Target, an HMG box domain-containing protein from Meloidogyne: MMPSTSDESKENSNPNNEQQINKYAPRQPWSDYFIWLQENMQKFIDKYGKIDYLRHAITEWQNMPVKEKLIWTKKSEKDKRRYQREVVEYYKLKYQNVEEQVE

Starting design, a 76-residue minibinder: MSRKLRRLVRIVRIYARIFLGNNDYFRRRIERAEEDEDEDALYRIAMRILRNNGLTPTALRFVDEFVEALAEDDDD

This is the structural model for those sequences.
């Protein structure tokens, strides 16, 4: 059964390097839109400027064919699995700490 | 503090609460950006909020409000 809290962090090296080890909850997974935006942000900034580029990027994404979006959706699913692994480790630490505090 | 910065702080606070709840880390980050009058920090916080969420109607309103505020001329 999952614990009720989502706060998670630990500070330790992780062999697969996808896990962030610190005292805080793991970072939330990125959406497919934002993974795509990160890969394309500079060209939108170069074309539309630092202020307006985001509206243009959103419009382009919304008009993107679903088949083309799948590349980014798959990357987002990979990041979601990273998050799920890190959340499990975070709750293991919290469960251990709760048991230690019962004295 | 400029009118533009006050508006940016208000927008980021509202949407941080909507998307992140009572997150002390981000609340303090916003407070520090306000104290330092650090517009770039507010921009980075806004992008952090948006990247972790889909393009829901709420996220689109946040984008519209934030971009409109960024486009204002800074009046002293």
């Amino acid at each position: 059964m999952m614990p009720s809290t989502s706060d998670e962090s630990k500070e330790n090296s992780n062999p697969n390097n996808e896990q962030q080890i610190n005292k805080y909850a793991p970072r939330q997974p990125w959406s497919d839109y934002f993974i795509w935006l990160q890969e394309n942000m500079q060209k939108f900034i170069d074309k539309y400027g630092k202020i307006d580029y985001l509206r243009h990027a959103i419009t382009e994404w919304q008009n993107m064919p679903v088949k083309e979006k799948l590349i980014w959706t798959k990357k987002s699913e990979k990041d979601k699995r990273r998050y799920q692994r890190e959340v499990v480790e975070y709750y293991k630490l919290k469960y251990q700490n709760v048991e230690e505090q019962v004295e | 503090m400029s009118r533009k910065l006050r508006r940016l702080v208000r927008i980021v606070r509202i949407y941080a609460r909507i998307f992140l709840g009572n997150n002390d880390y981000f609340r303090r980050r916003i407070e520090r950006a306000e104290e330092d009058e650090d517009e770039d920090a507010l921009y980075r916080i806004a992008m952090r909020i948006l990247r972790n969420n889909g393009l829901t109607p709420t996220a689109l309103r946040f984008v519209d409000e934030f971009v409109e505020a960024l486009a204002e001329d800074d009046d002293d």

The site is mostly helical. The binder's helix 3 meets target W30, S31 and F34, the following loop lies against target Y33 and I58, and helix 4 runs along target I51, L54, R55 and I58. Every structure and binding outcome here is computed rather than measured. Each variant is built on the working design, the best one so far.

## R51Q and D64N

Binder R51, which lies against target W30 and F34, becomes glutamine, and D64, salt-bridged to target R55, becomes asparagine. Computationally, this variant binds less well than the starting design. It has no reliable pose. Losing the salt bridge may contribute, but the two effects cannot be separated.

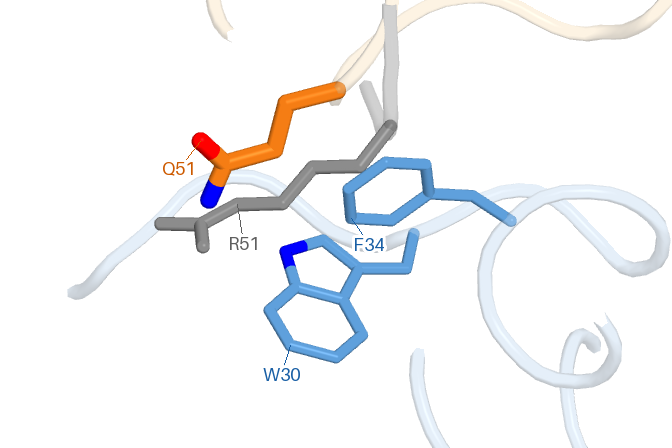
R51Q beside target W30 and F34, with the old side chain gray, the new one orange and target residues blue. In every panel, a dashed line is a polar contact in that particular model; the text follows the consensus of the predictions, so the two can differ.

## R51A

Alanine replaces binder R51, which touches target W30 and F34 and shares a backbone hydrogen bond with target S31. The variant is predicted to outbind the working design and takes its place. A51 keeps the hydrogen bond and the F34 contact but leaves W30, suggesting that a methyl group suits this close approach better than a long, charged chain.

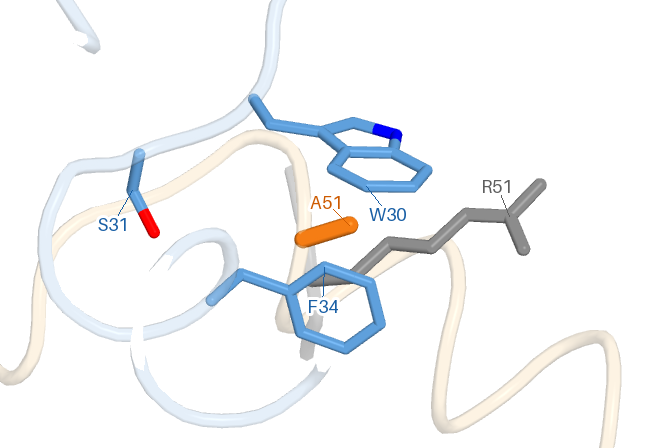
R51A beside target W30, S31 and F34.

## A51S and L55M

Binder A51, against target F34, becomes serine, while loop residue L55, against target Y33 and I58, becomes methionine. Predicted binding is severely impaired, and no dependable pose emerges. A hydroxyl beside an aromatic ring or a more flexible loop side chain could be responsible.

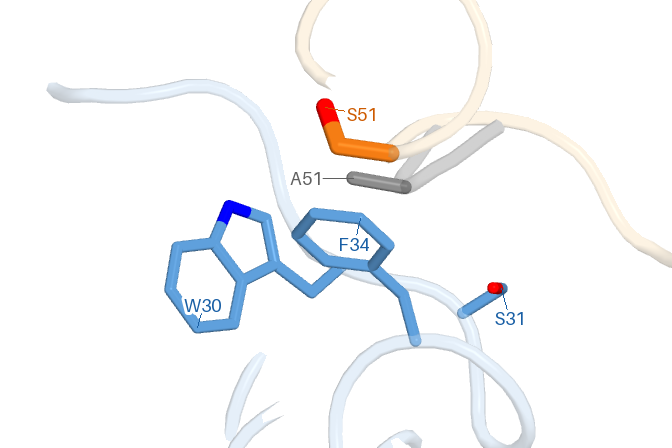
A51S beside target W30, S31 and F34.

## D64T and A71L

In binder helix 4, threonine replaces D64, the partner of target R55, and leucine replaces A71, which grazes target I51. The variant's modelled binding falls far below the working design's. Its placement is uncertain, so lost charge and added bulk both remain possible causes.

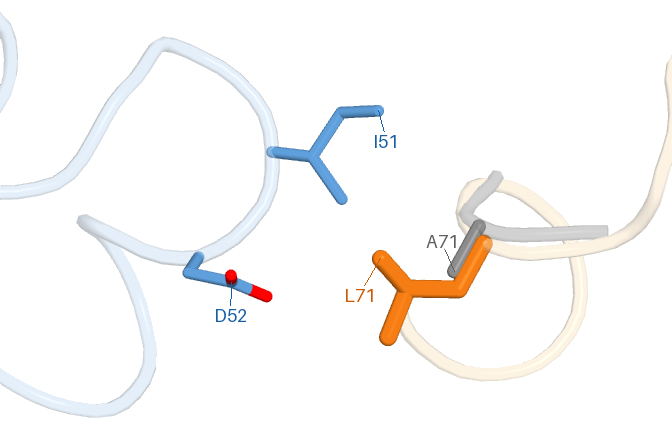
A71L laid onto the earlier design's pose, near target I51 and D52.

## E68D

Binder E68, which only brushes target R55, is shortened to aspartate. Following this substitution, predicted binding is enhanced, and D68 is carried forward. It forms a salt bridge with R55, as binder D64 does. The charge is unchanged, so the shorter chain probably positions it better.

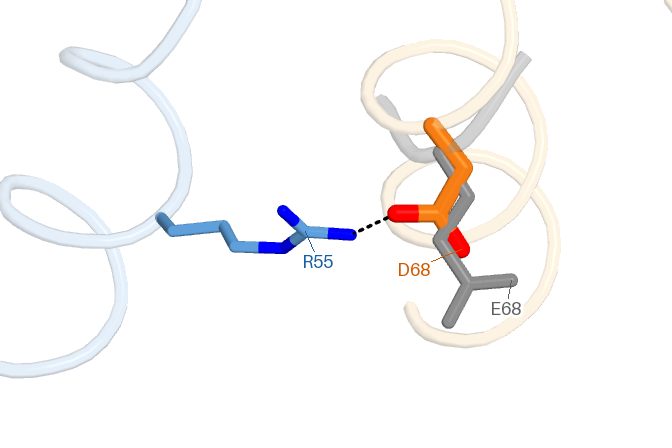
E68D beside target R55.

## A51V and L70F

Binder A51, against target F34, grows to valine, and L70, against target I51, to phenylalanine. The predicted outcome is a large loss of affinity, with no trustworthy pose. Both positions stay hydrophobic, which points to size or shape at one or both.

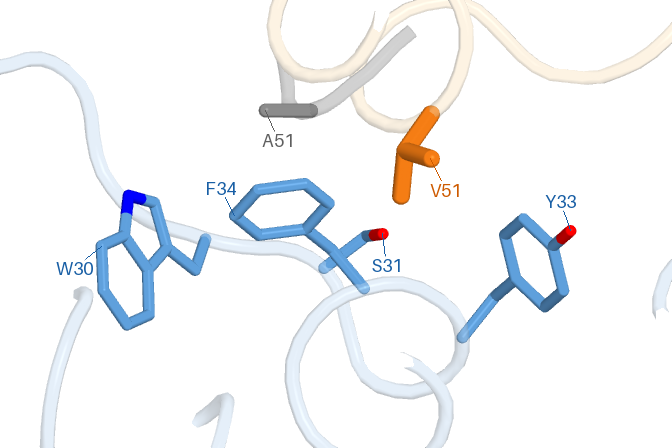
A51V beside target W30, S31, Y33 and F34.

## L55V and L60V

Valine replaces both binder L55, which rests on target Y33 and I58, and L60, which by now only skims target I58 and Q62. Computationally, the variant compares favorably with the working design, and both substitutions are kept.

V55 adds target W61 to its contacts, and V60 settles against I58 and Q62. Binder Y43 stops packing against target Y53, and binder D64 loses a backbone hydrogen bond to target R55. The shorter side chains may seat this region more snugly, though neither can be credited alone.

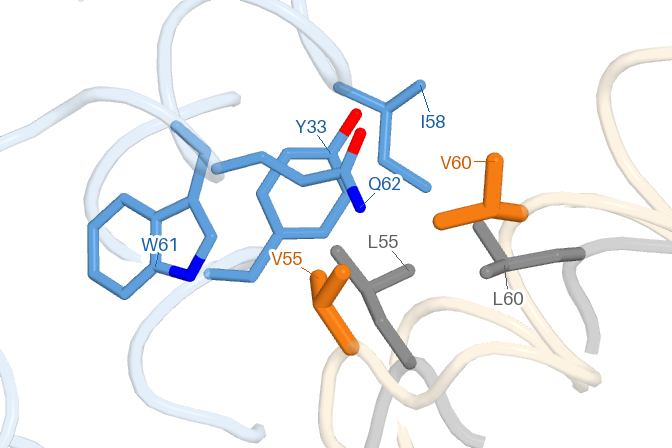
L55V and L60V beside target Y33, I58, W61 and Q62.

## L50Q

Binder L50 in helix 3, whose backbone hydrogen-bonds to target S31, becomes glutamine. The variant is predicted to underperform the working design. Q50 makes no lasting target contact, and binder V60 leaves target Q62. Leucine may help hold the backbone where it can reach S31.

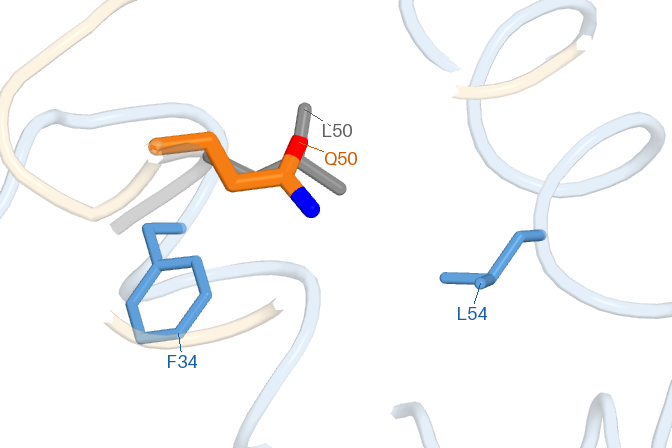
L50Q near target F34 and L54.

## M47L and N52S

Binder M47, nestled against target F34 and L54, becomes leucine, and N52, at the fringe of target Q28 and P29, becomes serine. Modelled binding is impaired. L47 only grazes target F34, Y53 and L54, while S52 brushes target P29 and S31. Looser packing at position 47 is a plausible cause.

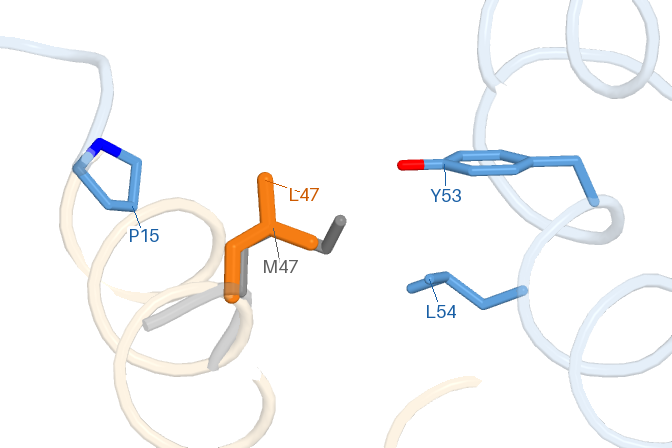
M47L with the old binder laid onto the new pose, near target P15, Y53 and L54.

## A51T

Threonine replaces binder A51, which contacts target S31 and F34. The variant's predicted binding falls far short of the working design's. T51 keeps both contacts and reaches target W30, but binder M47 loses F34. The branched side chain may disturb how helix 3 sits on that ring.

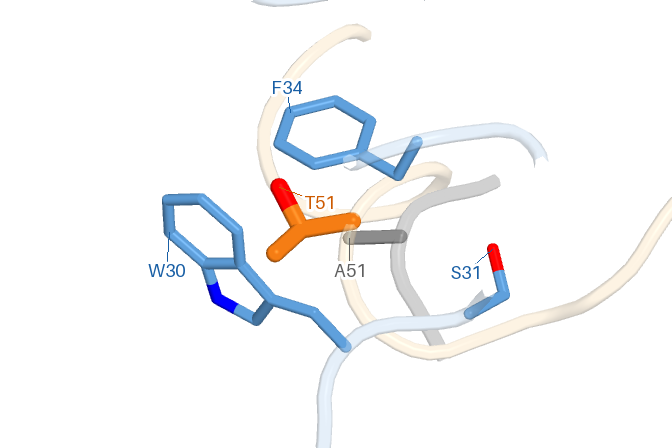
A51T beside target W30, S31 and F34.

## N22P and V67T

Binder N22, a loop residue with no consistent target contact, becomes proline, and V67, against target I51 and R55, becomes threonine. Following these substitutions, computed binding is reduced. T67 keeps the same partners, and binder V63 and D64 gain contacts with R55, so the contacts offer no clear explanation. A hydroxyl beside I51 or a stiffened loop could be the cost.

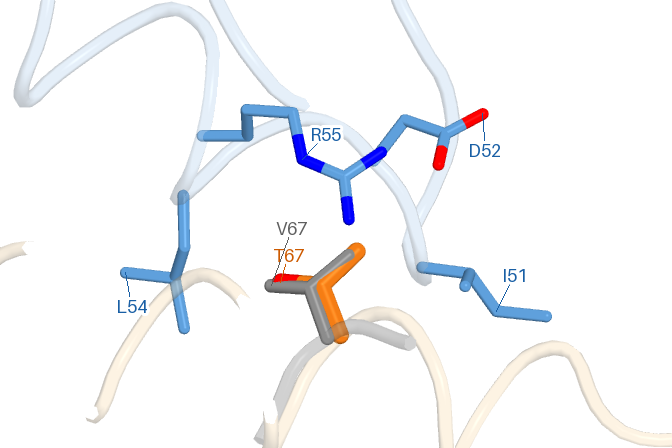
V67T beside target I51, D52, L54 and R55.

## V55A

Binder V55, set against target Y33, I58 and W61, is trimmed to alanine. The predicted outcome is a loss of affinity. A55 touches the same residues, but a lone methyl group probably fills the space among them less completely.

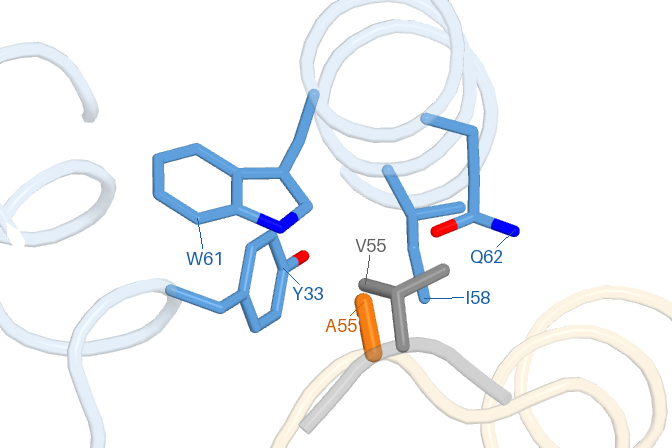
V55A beside target Y33, I58, W61 and Q62.

## L70H

Histidine replaces binder L70, which leans on target I51. Computationally, the variant binds far less well than the working design. No reliable pose is found, but a polar ring is likely a poor substitute for leucine against an aliphatic side chain.

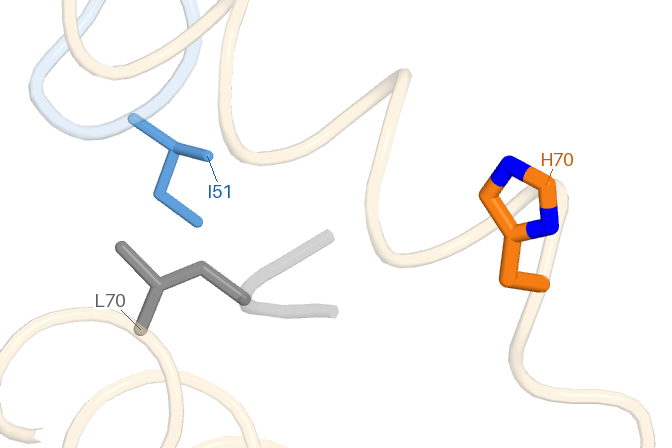
L70H laid onto the earlier design's pose, beside target I51.

## V55G

Glycine removes the side chain with which binder V55 meets target Y33, I58 and W61. The variant is predicted to underperform the working design by a wide margin. The pose shifts, and G55 only skims target Y33, W61 and Q62. The decline from valine through alanine to glycine suggests that this side chain anchors the loop, and glycine may also loosen the backbone.

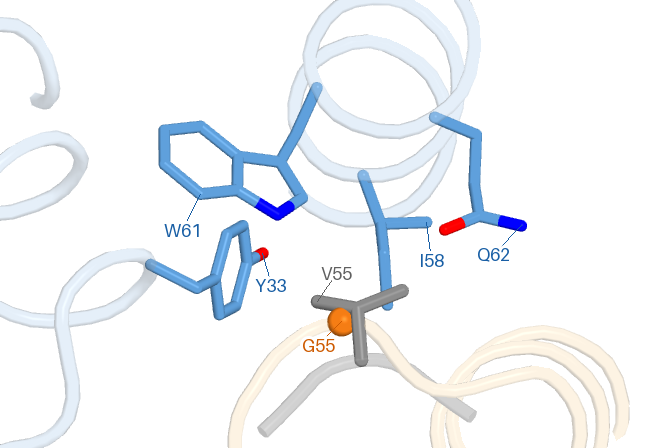
V55G beside target Y33, I58, W61 and Q62.

## M47L

Binder M47, against target F34 and L54, becomes leucine, this time alone. Predicted binding is severely impaired. L47 keeps L54 but loses F34, suggesting that methionine's longer, unbranched chain is needed to span both. The contacts do not explain why the loss is milder alongside N52S.

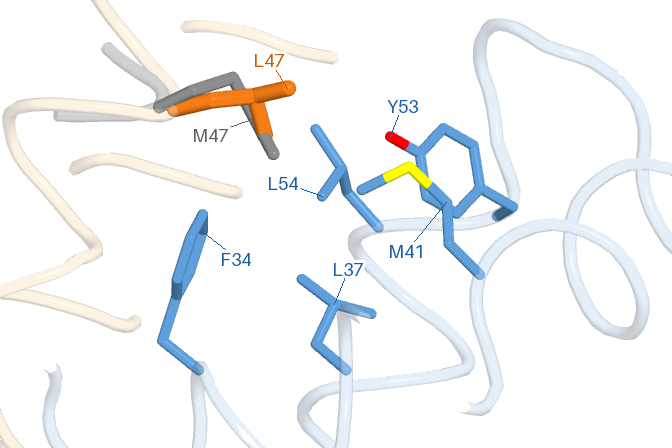
M47L near target F34, L37, M41, Y53 and L54.

## V63Y

Tyrosine replaces binder V63, which sits against target L54 and I58. The variant's modelled binding lags far behind the working design's. It has no well-defined pose, probably because the ring is too large for the gap between the helices.

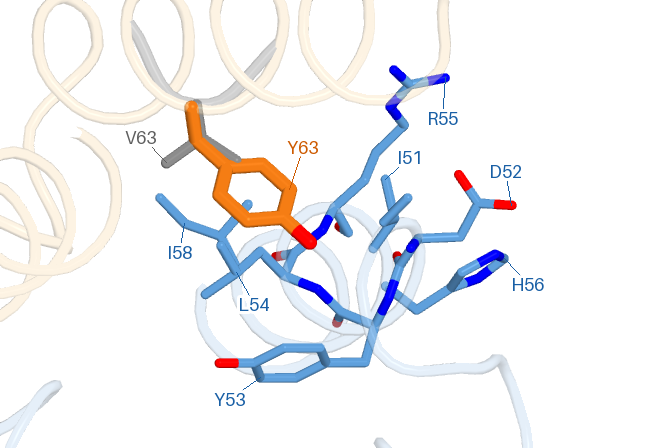
V63Y laid onto the earlier design's pose, near target residues including L54, R55 and I58.

## V67I

Binder V67, in contact with target I51 and R55, grows to isoleucine. Following this substitution, predicted binding is sharply reduced. I67 adds target L54, but binder V55 and V60 both lose target I58. The extra bulk may tilt helix 4, trading a local contact for packing farther along the site.

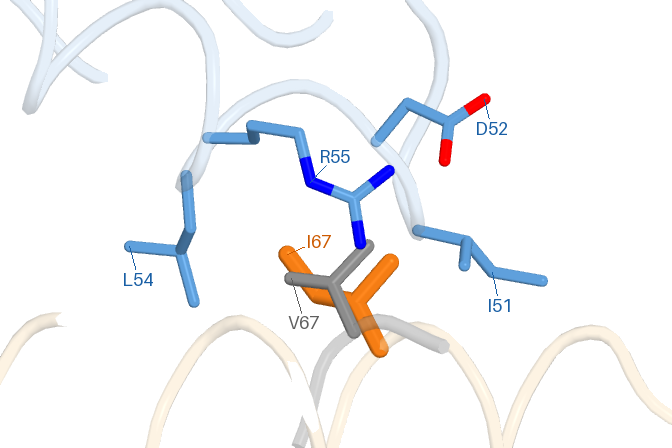
V67I beside target I51, D52, L54 and R55.

## A51K

Lysine replaces binder A51, next to target S31 and F34. The predicted outcome is a large loss of affinity. K51 keeps those contacts and adds target W30, much like the original arginine, while binder V60 loses target Q62. A long, positive chain again seems ill suited here, though the contacts hardly explain the size of the loss.

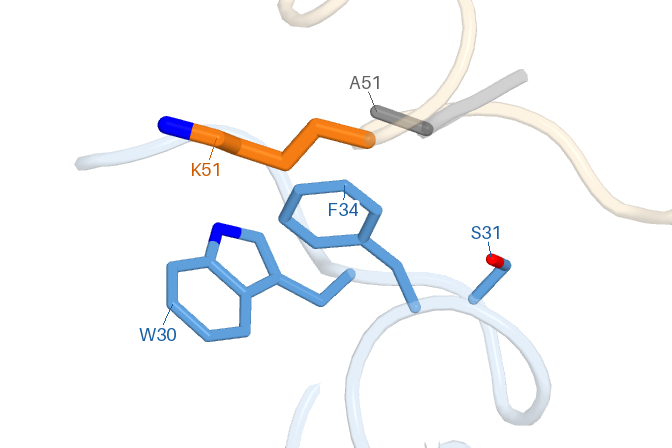
A51K beside target W30, S31 and F34.

## The final design

The best design carries R51A, L55V, L60V and E68D. It is predicted to bind far better than the start, and its interface is modelled with confidence.

Final sequence: MSRKLRRLVRIVRIYARIFLGNNDYFRRRIERAEEDEDEDALYRIAMRILANNGVTPTAVRFVDEFVDALAEDDDD

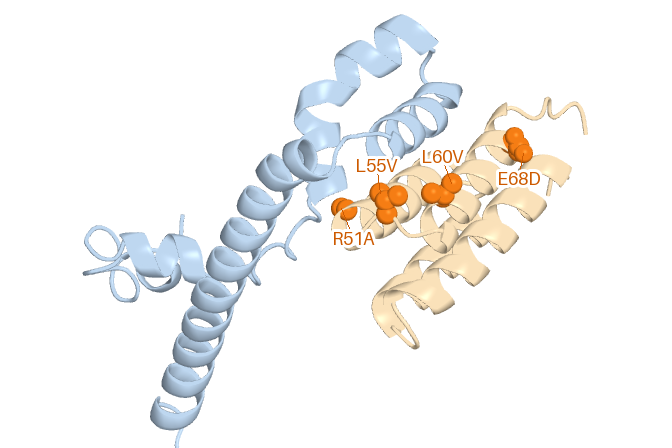
The final complex, with the target pale blue, the binder pale orange and the side chains that differ from the start as orange spheres.

## What the target wants

The predictions favor closely fitted hydrophobic side chains. On binder helix 3, that means M47 spanning target F34 and L54, L50 with its backbone bonded to target S31, and a small A51 against F34. In the loop, V55 fits among target Y33, I58 and W61. Along helix 4, V60, V63, V67 and L70 cover target I58, L54 and I51, while binder D64 and D68 pair with target R55.

The predictions disfavor threonine or long, positive side chains at binder position 51, leucine at 47, anything smaller than valine at 55, extra bulk at 63 or 67, and polar replacements for L50 or L70.